# Nanobody design review: Virgibacillus RNA 2',3'-cyclic phosphodiesterase

This site on the Virgibacillus RNA 2',3'-cyclic phosphodiesterase posed a problem of mixed chemistry. Aromatic side chains on its strands lay among polar and charged groups, so a binder had to cover nonpolar surface without stranding groups that would otherwise face water.

Target sequence: MNSVPHYFVAIPLPDERKNYFKEIQKVWKKRLPYKQWPHREDLHITLKFLGAVTDSRRKQLEEELSMLENQRAFNISTGGLGYFGKPDRPRVLWGGVEKTDQLQHVYDAVEACAEKVGFQREKRPYKPHITIAKNWIGGADTSVLKEAMESDHRQEEFTVDEVVLFRIHPGHSPKYEVAARYQLKGKGI

Starting nanobody: EVQLQASGGGLVQAGGSLRLSCAASRSLDSFLSMGWYRQAPGKQRELVASISRGGLTEYPDSVKGRFAISRDNAENTVYLQMNSLKPEDTAVYYCNTYLGPDEGFWGQGTQVTVSS

A model of the two together, with the target as the first chain:
């Protein structure tokens, strides 16, 4: 096949966090007019979207990303709801992610690896999040969304101990396939 | 929210050229990548060109050297220049963009027919 797949680099979620956000999706899917609700196995924290990557460039990128195995594992908190988009057209509903210095360091390392392979560095500040719904098809009345954001949401820590290169399979659900994994070092204890 | 309008398809003789256009409803700088796909009857949709925000282009071997993707930020338009067209290039051509791995958008198709 002459296919050139799309890829992105991300932090995967542990099973408990996938279950938590799946239950949030289940509650709010009935009341929020988002067209798409990602499968629990597709929930993730994006580090860098790469787009279409030839097999040759992908192999070079995988070699560069192996330096991530020199980073130490760290904890982050996730939880809470927010959105991207206009107040009357909230394009994306997301779960919150604590931006620690350690998360920022891993993000910067991924940017540096991708730059060595020819990808442009992202100019915008990193805003980590977990997309749980997208493609708003409702009207300008977003009162139910405000209710969802005001609900008491449990925040929980988990250990980030790996970074994953995902391949995208458009039209599938789940649609992300692991192409490579990079295990971080233990937390030093 | 993201609207993509593809145009420029048509009937052309083998060896000829066409330029496809994809007009976007928002600034091209907001997209992480833009691309063109094609689908012939009974076949899977395949990538024919992509361009990243930073200008990195990718092509499959089947079109490399004949097709060129470009962008015009002032017009919010992505182009596909198709040269040395072959009957095998006959397909519906679609443009697409990504705002992130979970936010891909597709335009309507434009038919390209290459006669021998």
């Amino acid at each position: 096949m002459n296919s050139v797949p799309h890829y992105f680099v991300a932090i995967p979620l542990p099973d408990e966090r996938k279950n938590y956000f799946k239950e949030i999706q289940k509650v709010w899917k009935k009341r929020l007019p988002y067209k798409q609700w990602p499968h629990r196995e597709d929930l993730h924290i994006t580090l860098k979207f790469l787009g279409a990557v030839t097999d040759s460039r992908r192999k070079q990128l995988e070699e560069e990303l192996s330096m991530l195995e020199n980073q130490r594992a760290f904890n982050i908190s996730t939880g809470g709801l927010g959105y991207f988009g206009k107040p009357d057209r909230p394009r994306v509903l997301w779960g919150g992610v604590e931006k620690t210095d350690q998360l920022q360091h891993v993000y910067d390392a991924v940017e540096a690896c991708a730059e060595k392979v020819g990808f442009q560095r992202e100019k915008r500040p990193y805003k980590p999040h977990i997309t749980i719904a997208k493609n708003w098809i409702g009207g300008a009345d977003t009162s139910v969304l405000k209710e969802a954001m005001e609900s008491d949401h449990r925040q929980e820590e988990f250990t980030v101990d790996e970074v994953v290169l995902f391949r995208i399979h458009p039209g599938h659900s789940p649609k992300y396939e692991v192409a490579a994994r990079y295990q971080l070092k233990g937390k030093g204890i | 929210e993201v609207q993509l309008q593809a145009s420029g398809g048509g009937l052309v003789q083998a060896g000829g050229s066409l330029r496809l256009s994809c007009a976007a409803s928002r600034s091209l700088d907001s997209f992480l990548s833009m691309g063109w796909y094609r689908q012939a009857p009974g076949k899977q949709r395949e990538l024919v060109a992509s361009i990243s925000r930073g200008g990195l282009t990718e092509y499959p071997d089947s079109v490399k050297g004949r097709f060129a993707i470009s962008r015009d930020n002032a017009e919010n338009t992505v182009y596909l220049q198709m040269n040395s067209l072959k009957p095998e290039d006959t397909a519906v051509y679609y443009c697409n963009t990504y705002l992130g791995p979970d936010e891909g958008f597709w335009g309507q198709g434009t038919q390209v027919t290459v006669s021998s």

Every effect described here rests on a model's rating of a predicted interface, so neither structures nor outcomes were measured. Numbering is sequential along each chain and follows no antibody scheme. Swapped residues belong to the binder and their contact partners to the target. Each variant was built on and compared with the working design, the best up to that point.

## L32D

Leu32 in CDR1 rested against the target's Phe49. With aspartate there, the variant ranked far higher and became the working design. Asp32 kept the Phe49 contact and formed a salt bridge with Arg124 in a target loop. That pairing probably outweighed any repulsion from the target's nearby Glu122.

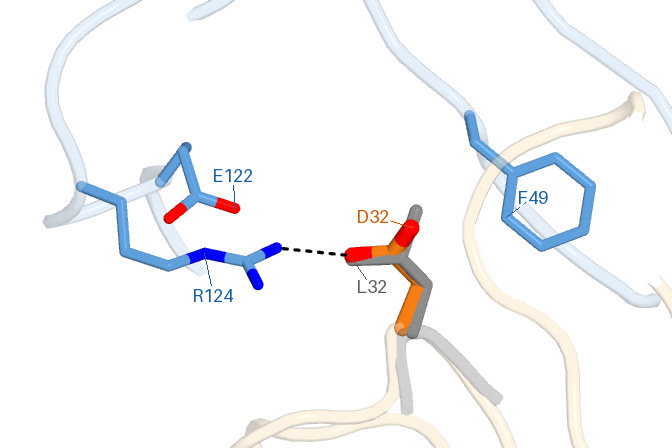
L32D with target Phe49, Glu122 and Arg124, the old side chain in gray, the new in orange and target residues in blue. Here and below, any dashes link polar atoms that lie close in one sampled model; the description keeps to bonds found in a majority of the models.

## S50Q+P101M

Ser50 in CDR2 grazed Ala52, while Pro101 in CDR3 sat against Phe8, Thr46 and Phe49 and made a backbone hydrogen bond with Tyr176. The pair was far inferior by the score and was dropped. Gln50 bonded to the Ala52 backbone and Met101 reached His44, but the binder's Asp102 lost its hydrogen bonds with Lys134 and Tyr176. CDR3 may have shifted, although neither swap was tested alone.

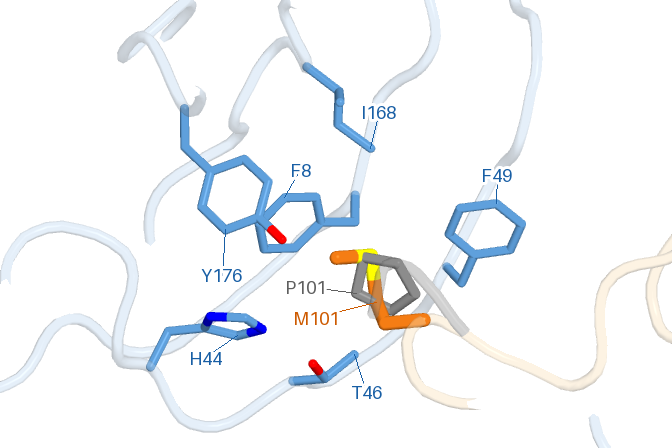
P101M among target Phe8, His44, Thr46, Phe49 and Tyr176.

## G54S

Gly54 in CDR2 made a backbone hydrogen bond with Gln120. Serine left the ranking essentially unchanged and was not kept. It lay against Gln120, while elsewhere binder Leu47 gained contact with His6 and binder Leu56 lost Phe119, apparently an even trade.

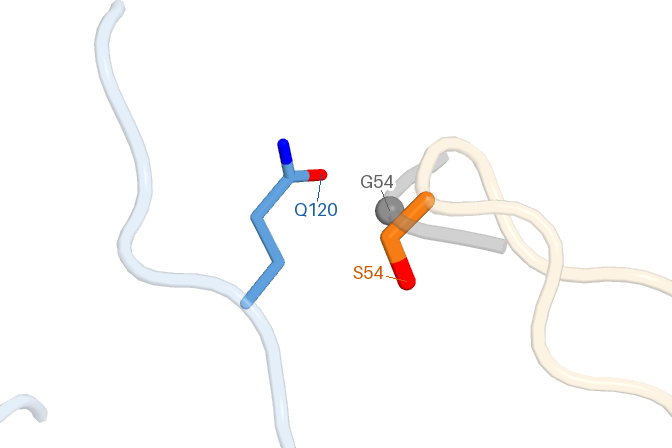
G54S beside target Gln120.

## E103I

Glu103 in CDR3 lay against Arg91 and Val92, forming a salt bridge with the arginine. Isoleucine was computed to be strongly unfavorable. It only brushed Val92 and Lys134, and binder Pro101 lost its hold on Thr46 and Tyr176. New salt bridges from binder Asp102 to Lys134 and Lys175 seemingly could not make up for these losses.

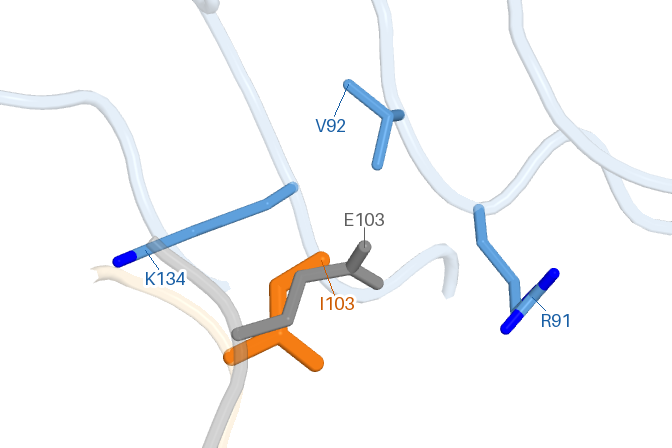
E103I with target Arg91, Val92 and Lys134.

## D32S+L56W

Asp32 paired with Arg124, and Leu56 in CDR2 leaned on Arg57 and Phe119. Replacing both gave a variant that ranked far worse. The binder could not be placed reliably, leaving no contacts to interpret. The lost charge, the bulk of tryptophan or both may have been responsible.

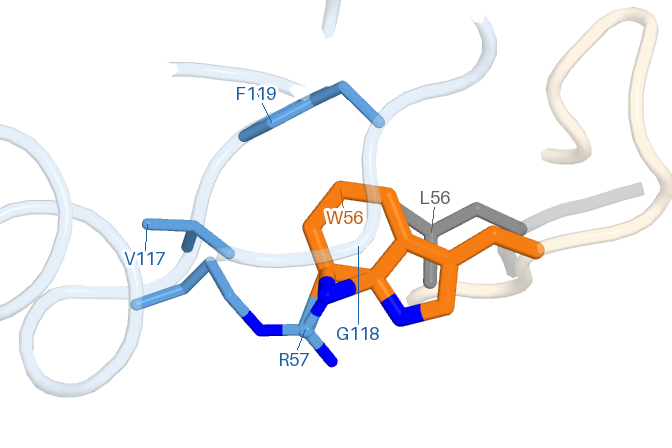
L56W near target Arg57 and Phe119.

## D32Y+G54H

These swaps replaced Asp32, beside Phe49 and Arg124, and Gly54, beside Gln120. The result ranked much lower, and its binding orientation was uncertain. Tyrosine cannot form the salt bridge and either ring might crowd the interface, but the effects could not be separated.

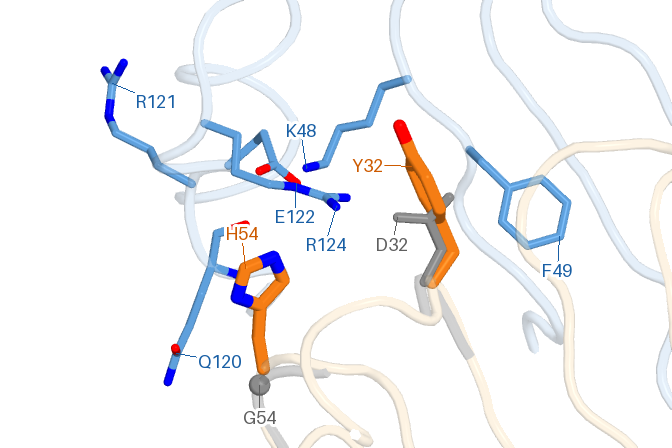
D32Y+G54H with target Phe49, Gln120, Glu122 and Arg124.

## G104E

Gly104 in CDR3 had no consistent contact with the target. The glutamate variant was superior by the score and was carried forward. Glu104 formed a salt bridge with Lys175, suggesting that the added side chain reached a positive charge that glycine had left unused.

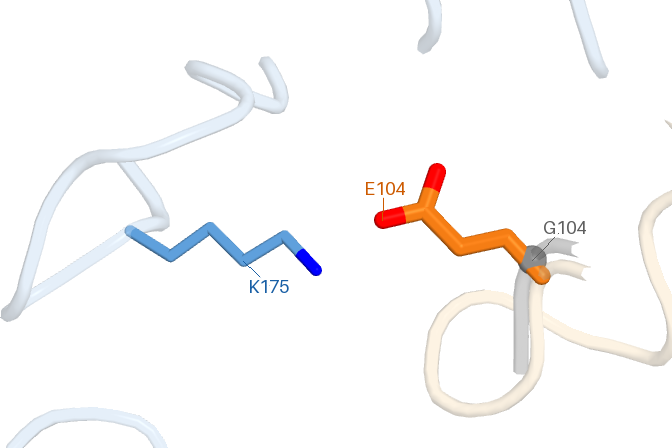
G104E beside target Lys175.

## D32L

Asp32, touching Phe49 and paired with Arg124, was returned to leucine. The reversion ranked far lower. Leu32 still met Phe49 but could not pair with Arg124, and the bridge from binder Glu104 to Lys175 also disappeared. Since both residues contacted the ring, charge was the likelier source of aspartate's advantage.

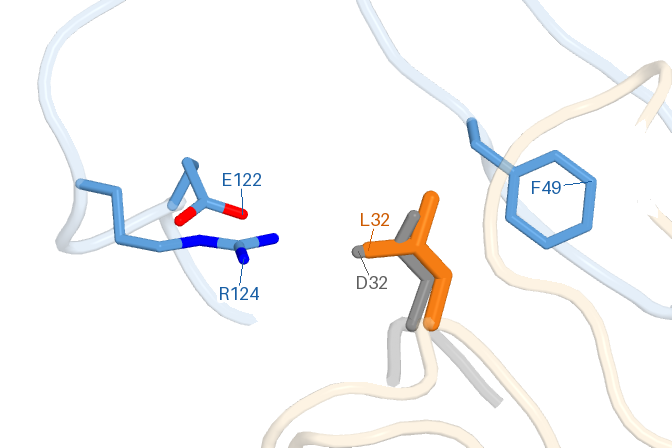
D32L with target Phe49, Glu122 and Arg124.

## P101D

Pro101 nestled among Phe8, Thr46 and Phe49. Aspartate in its place was computed to be unfavorable. It kept those neighbors and hydrogen-bonded to His44 and Thr46, while binder Asp102 lost its Tyr176 bond and its packing against Thr131. Burying a charge beside aromatic rings may have cost more than the new bonds returned.

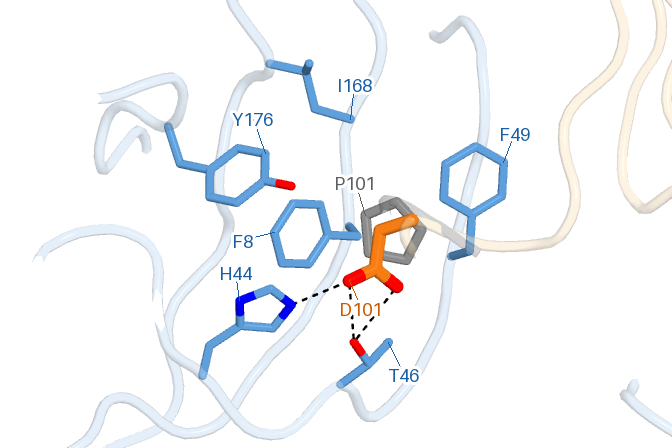
P101D among target Phe8, His44, Thr46 and Phe49.

## L56R+Y98W

Leu56 contacted Arg57 and Phe119, and Tyr98 in CDR3 lay against His6 and Phe49. Together the swaps ranked better, and both entered the working design. Arg56 kept Phe119 and donated hydrogen bonds to the backbone of Leu50 and Ala52, despite the like charge of target Arg57. Trp98 retained the tyrosine's partners, added a hydrogen bond to His6 and reached Ile168. This variant alone could not apportion the gain.

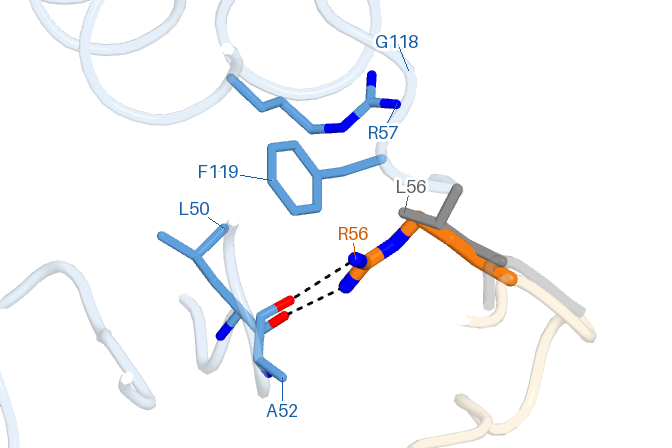
L56R with target Leu50, Ala52, Arg57 and Phe119.

## E103D

Glu103, the partner of Arg91 and Val92, was shortened by a methylene group. This variant was inferior by the score. Asp103 lost both partners and only skimmed Lys134. Negative charge alone therefore seemed insufficient without the length to carry it to the arginine.

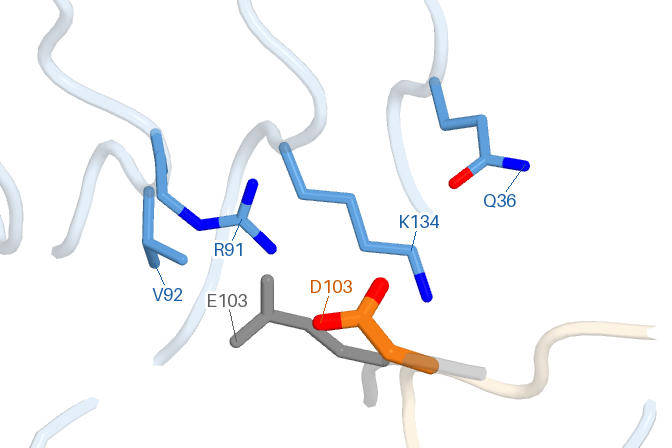
E103D with target Arg91, Val92 and Lys134.

## W98Y

Trp98, in contact with His6, Phe49 and Ile168, was changed back to tyrosine. The two designs ranked about level, and tryptophan stayed. Tyr98 covered His6 and Phe49 without the hydrogen bond or the Ile168 contact. Those extras appeared dispensable, pointing to L56R as the main source of the earlier joint gain.

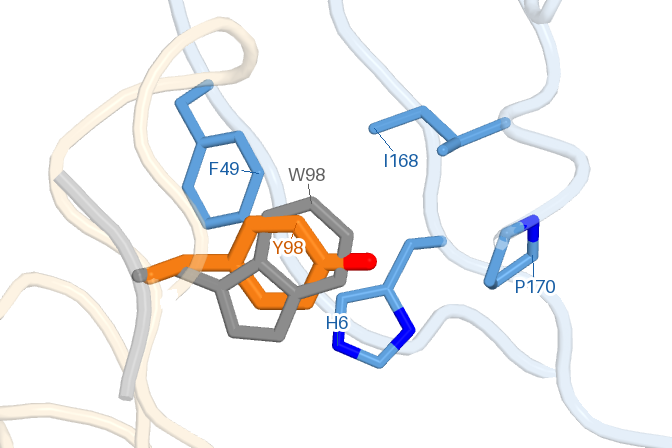
W98Y with target His6, Phe49 and Ile168.

## R56K+G100V

Arg56 bonded to the backbone of Leu50 and Ala52, while Gly100 in CDR3 lightly touched Phe49. The double swap was computed to be highly unfavorable, and no dependable arrangement of the complex emerged. Lysine lacks arginine's broad hydrogen-bonding head, and valine restricts the backbone more than glycine, so either could have contributed.

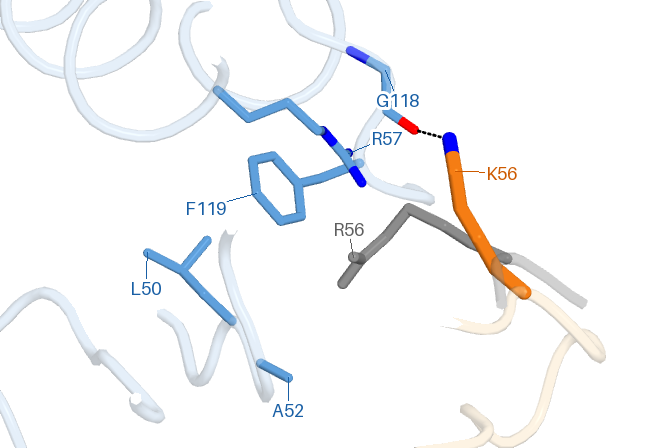
R56K near target Leu50, Ala52, Arg57 and Phe119.

## P101S

Pro101 filled the space by Phe8, Thr46 and Phe49. With serine, the design ranked much worse. Ser101 hydrogen-bonded to Thr46 but gave up the aromatic contacts and the backbone bond with Tyr176. Proline's compact nonpolar ring, and perhaps its restraint on the loop, probably suited this spot better.

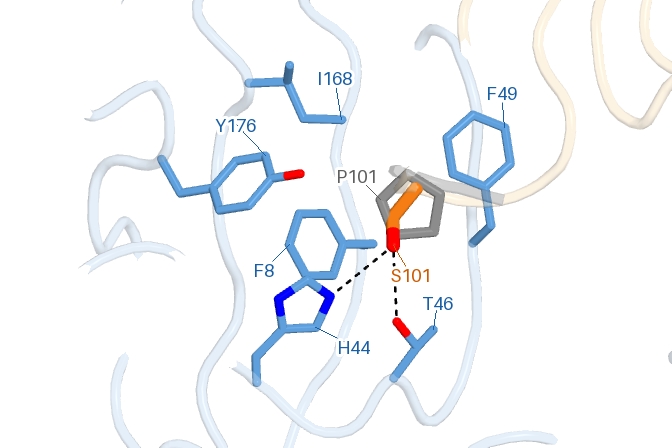
P101S among target Phe8, Thr46, Phe49 and Tyr176.

## G100F

Gly100 made only glancing contact with Phe49. Phenylalanine was far inferior by the score, and the prediction did not settle on a placement. The loop may need glycine's small size or backbone freedom here, which would also fit the earlier variant containing valine.

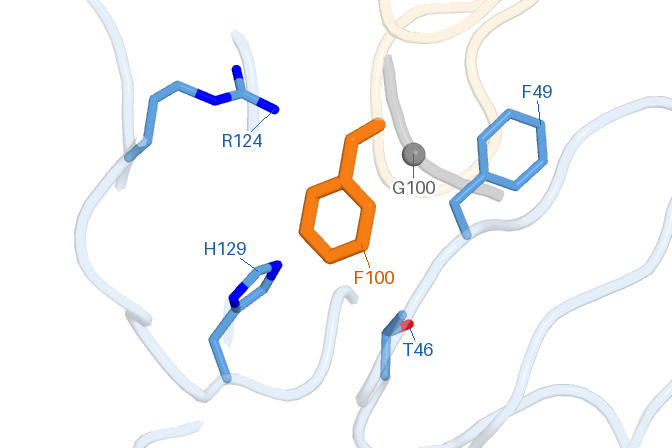
G100F near target Thr46, Phe49, Arg124 and His129.

## W98H+E104H

Trp98 contacted His6, Phe49 and Ile168, whereas Glu104 by now only grazed Pro170 and Lys175. Histidine at both positions ranked lower. His98 still met His6 and Phe49, and His104 found no lasting partner. The smaller ring or the loss of negative charge near Lys175 could explain the decline.

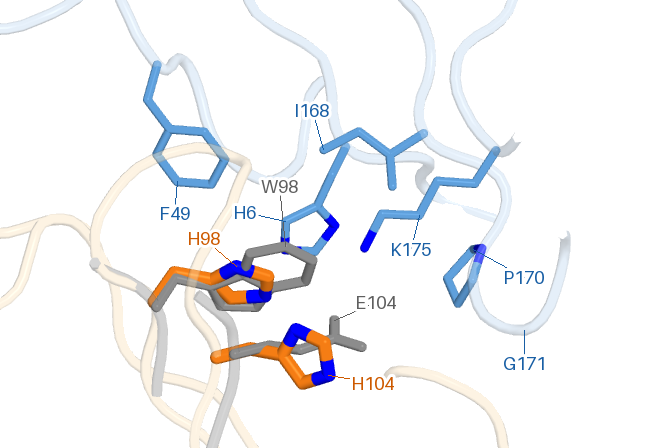
W98H+E104H with target His6, Phe49, Ile168, Pro170 and Lys175.

## D32L+R56M

Asp32 paired with Arg124, and Arg56 engaged the backbone of Leu50 and Ala52. Making both nonpolar ranked far worse. Leu32 rested on Phe49 and Met56 on Arg57 and Phe119, without those polar links. Because D32L had been very costly alone, little could be inferred about methionine.

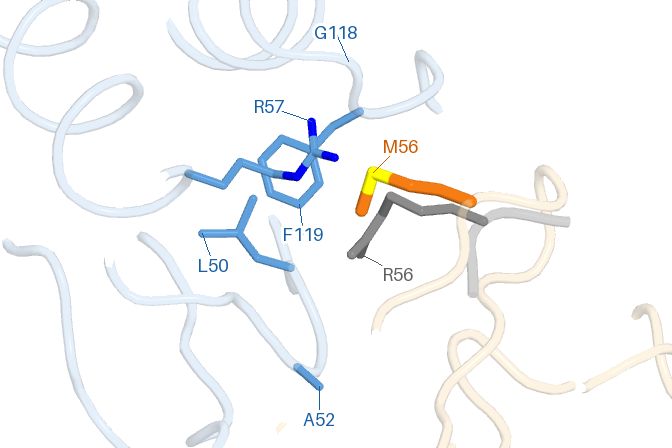
R56M with target Leu50, Ala52, Arg57 and Phe119.

## E58I

Glu58 in CDR2 touched Ala52 and formed a salt bridge with Arg57. Isoleucine was computed to be roughly neutral and was not adopted. Ile58 packed against Val4, Ala52 and Thr54, while binder Arg56 lost its bonds to the target backbone. Either the new packing compensated, or those polar contacts mattered less than they appeared to.

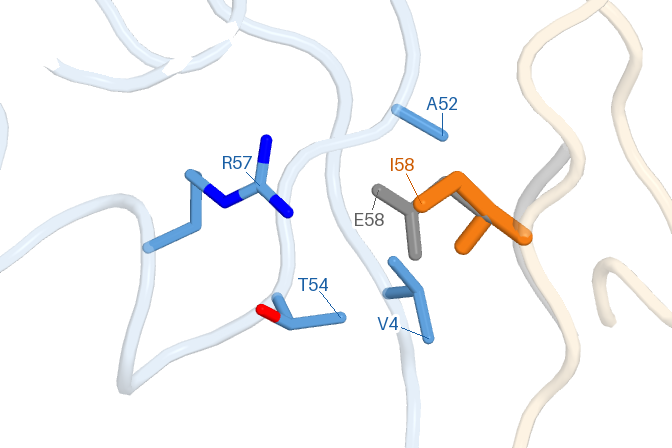
E58I with target Val4, Ala52, Thr54 and Arg57.

## L32D+L56R+Y98W+G104E

The best design overall carried these four swaps. It ranked far higher than the starting nanobody, and its interface was predicted with confidence.

Final sequence: EVQLQASGGGLVQAGGSLRLSCAASRSLDSFDSMGWYRQAPGKQRELVASISRGGRTEYPDSVKGRFAISRDNAENTVYLQMNSLKPEDTAVYYCNTWLGPDEEFWGQGTQVTVSS

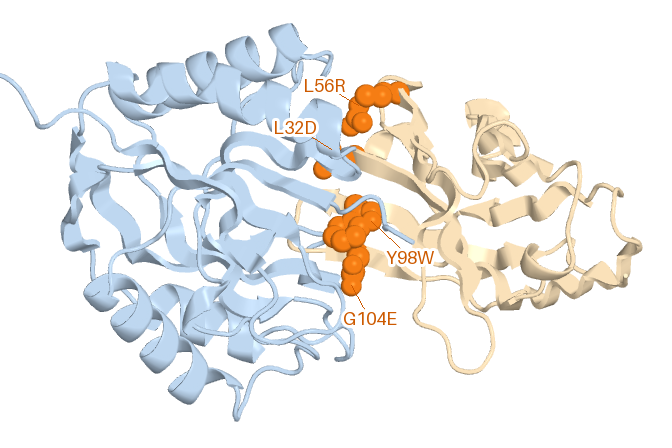
The final complex, with the target in pale blue, the binder in pale orange and side chains changed from the start as orange spheres.

## What the predictions favor

The predictions favored a binder that covered the target's aromatic patch and placed acids against the nearby arginines. The clearest preferences were aspartate at binder position 32, facing Arg124, and glutamate at 103, long enough to reach Arg91. In CDR3, Pro101 against Phe8, Thr46 and Phe49 outranked every replacement tried, and glycine was preferred at 100. Binder Asp102 hydrogen-bonded with Thr131, Lys134 and Tyr176 but was never varied.

Arginine was the likely preference at binder position 56, while either tryptophan or tyrosine served at 98. Glutamate helped at 104, though its salt bridge did not persist in the final model. Positions 54 and 58 tolerated serine and isoleucine, respectively.

For predicted binding, the changes to avoid were removing the acid at 32 or 103, shortening it at 103, adding bulk at 100 and trading Pro101 for a polar side chain, even one that gained hydrogen bonds.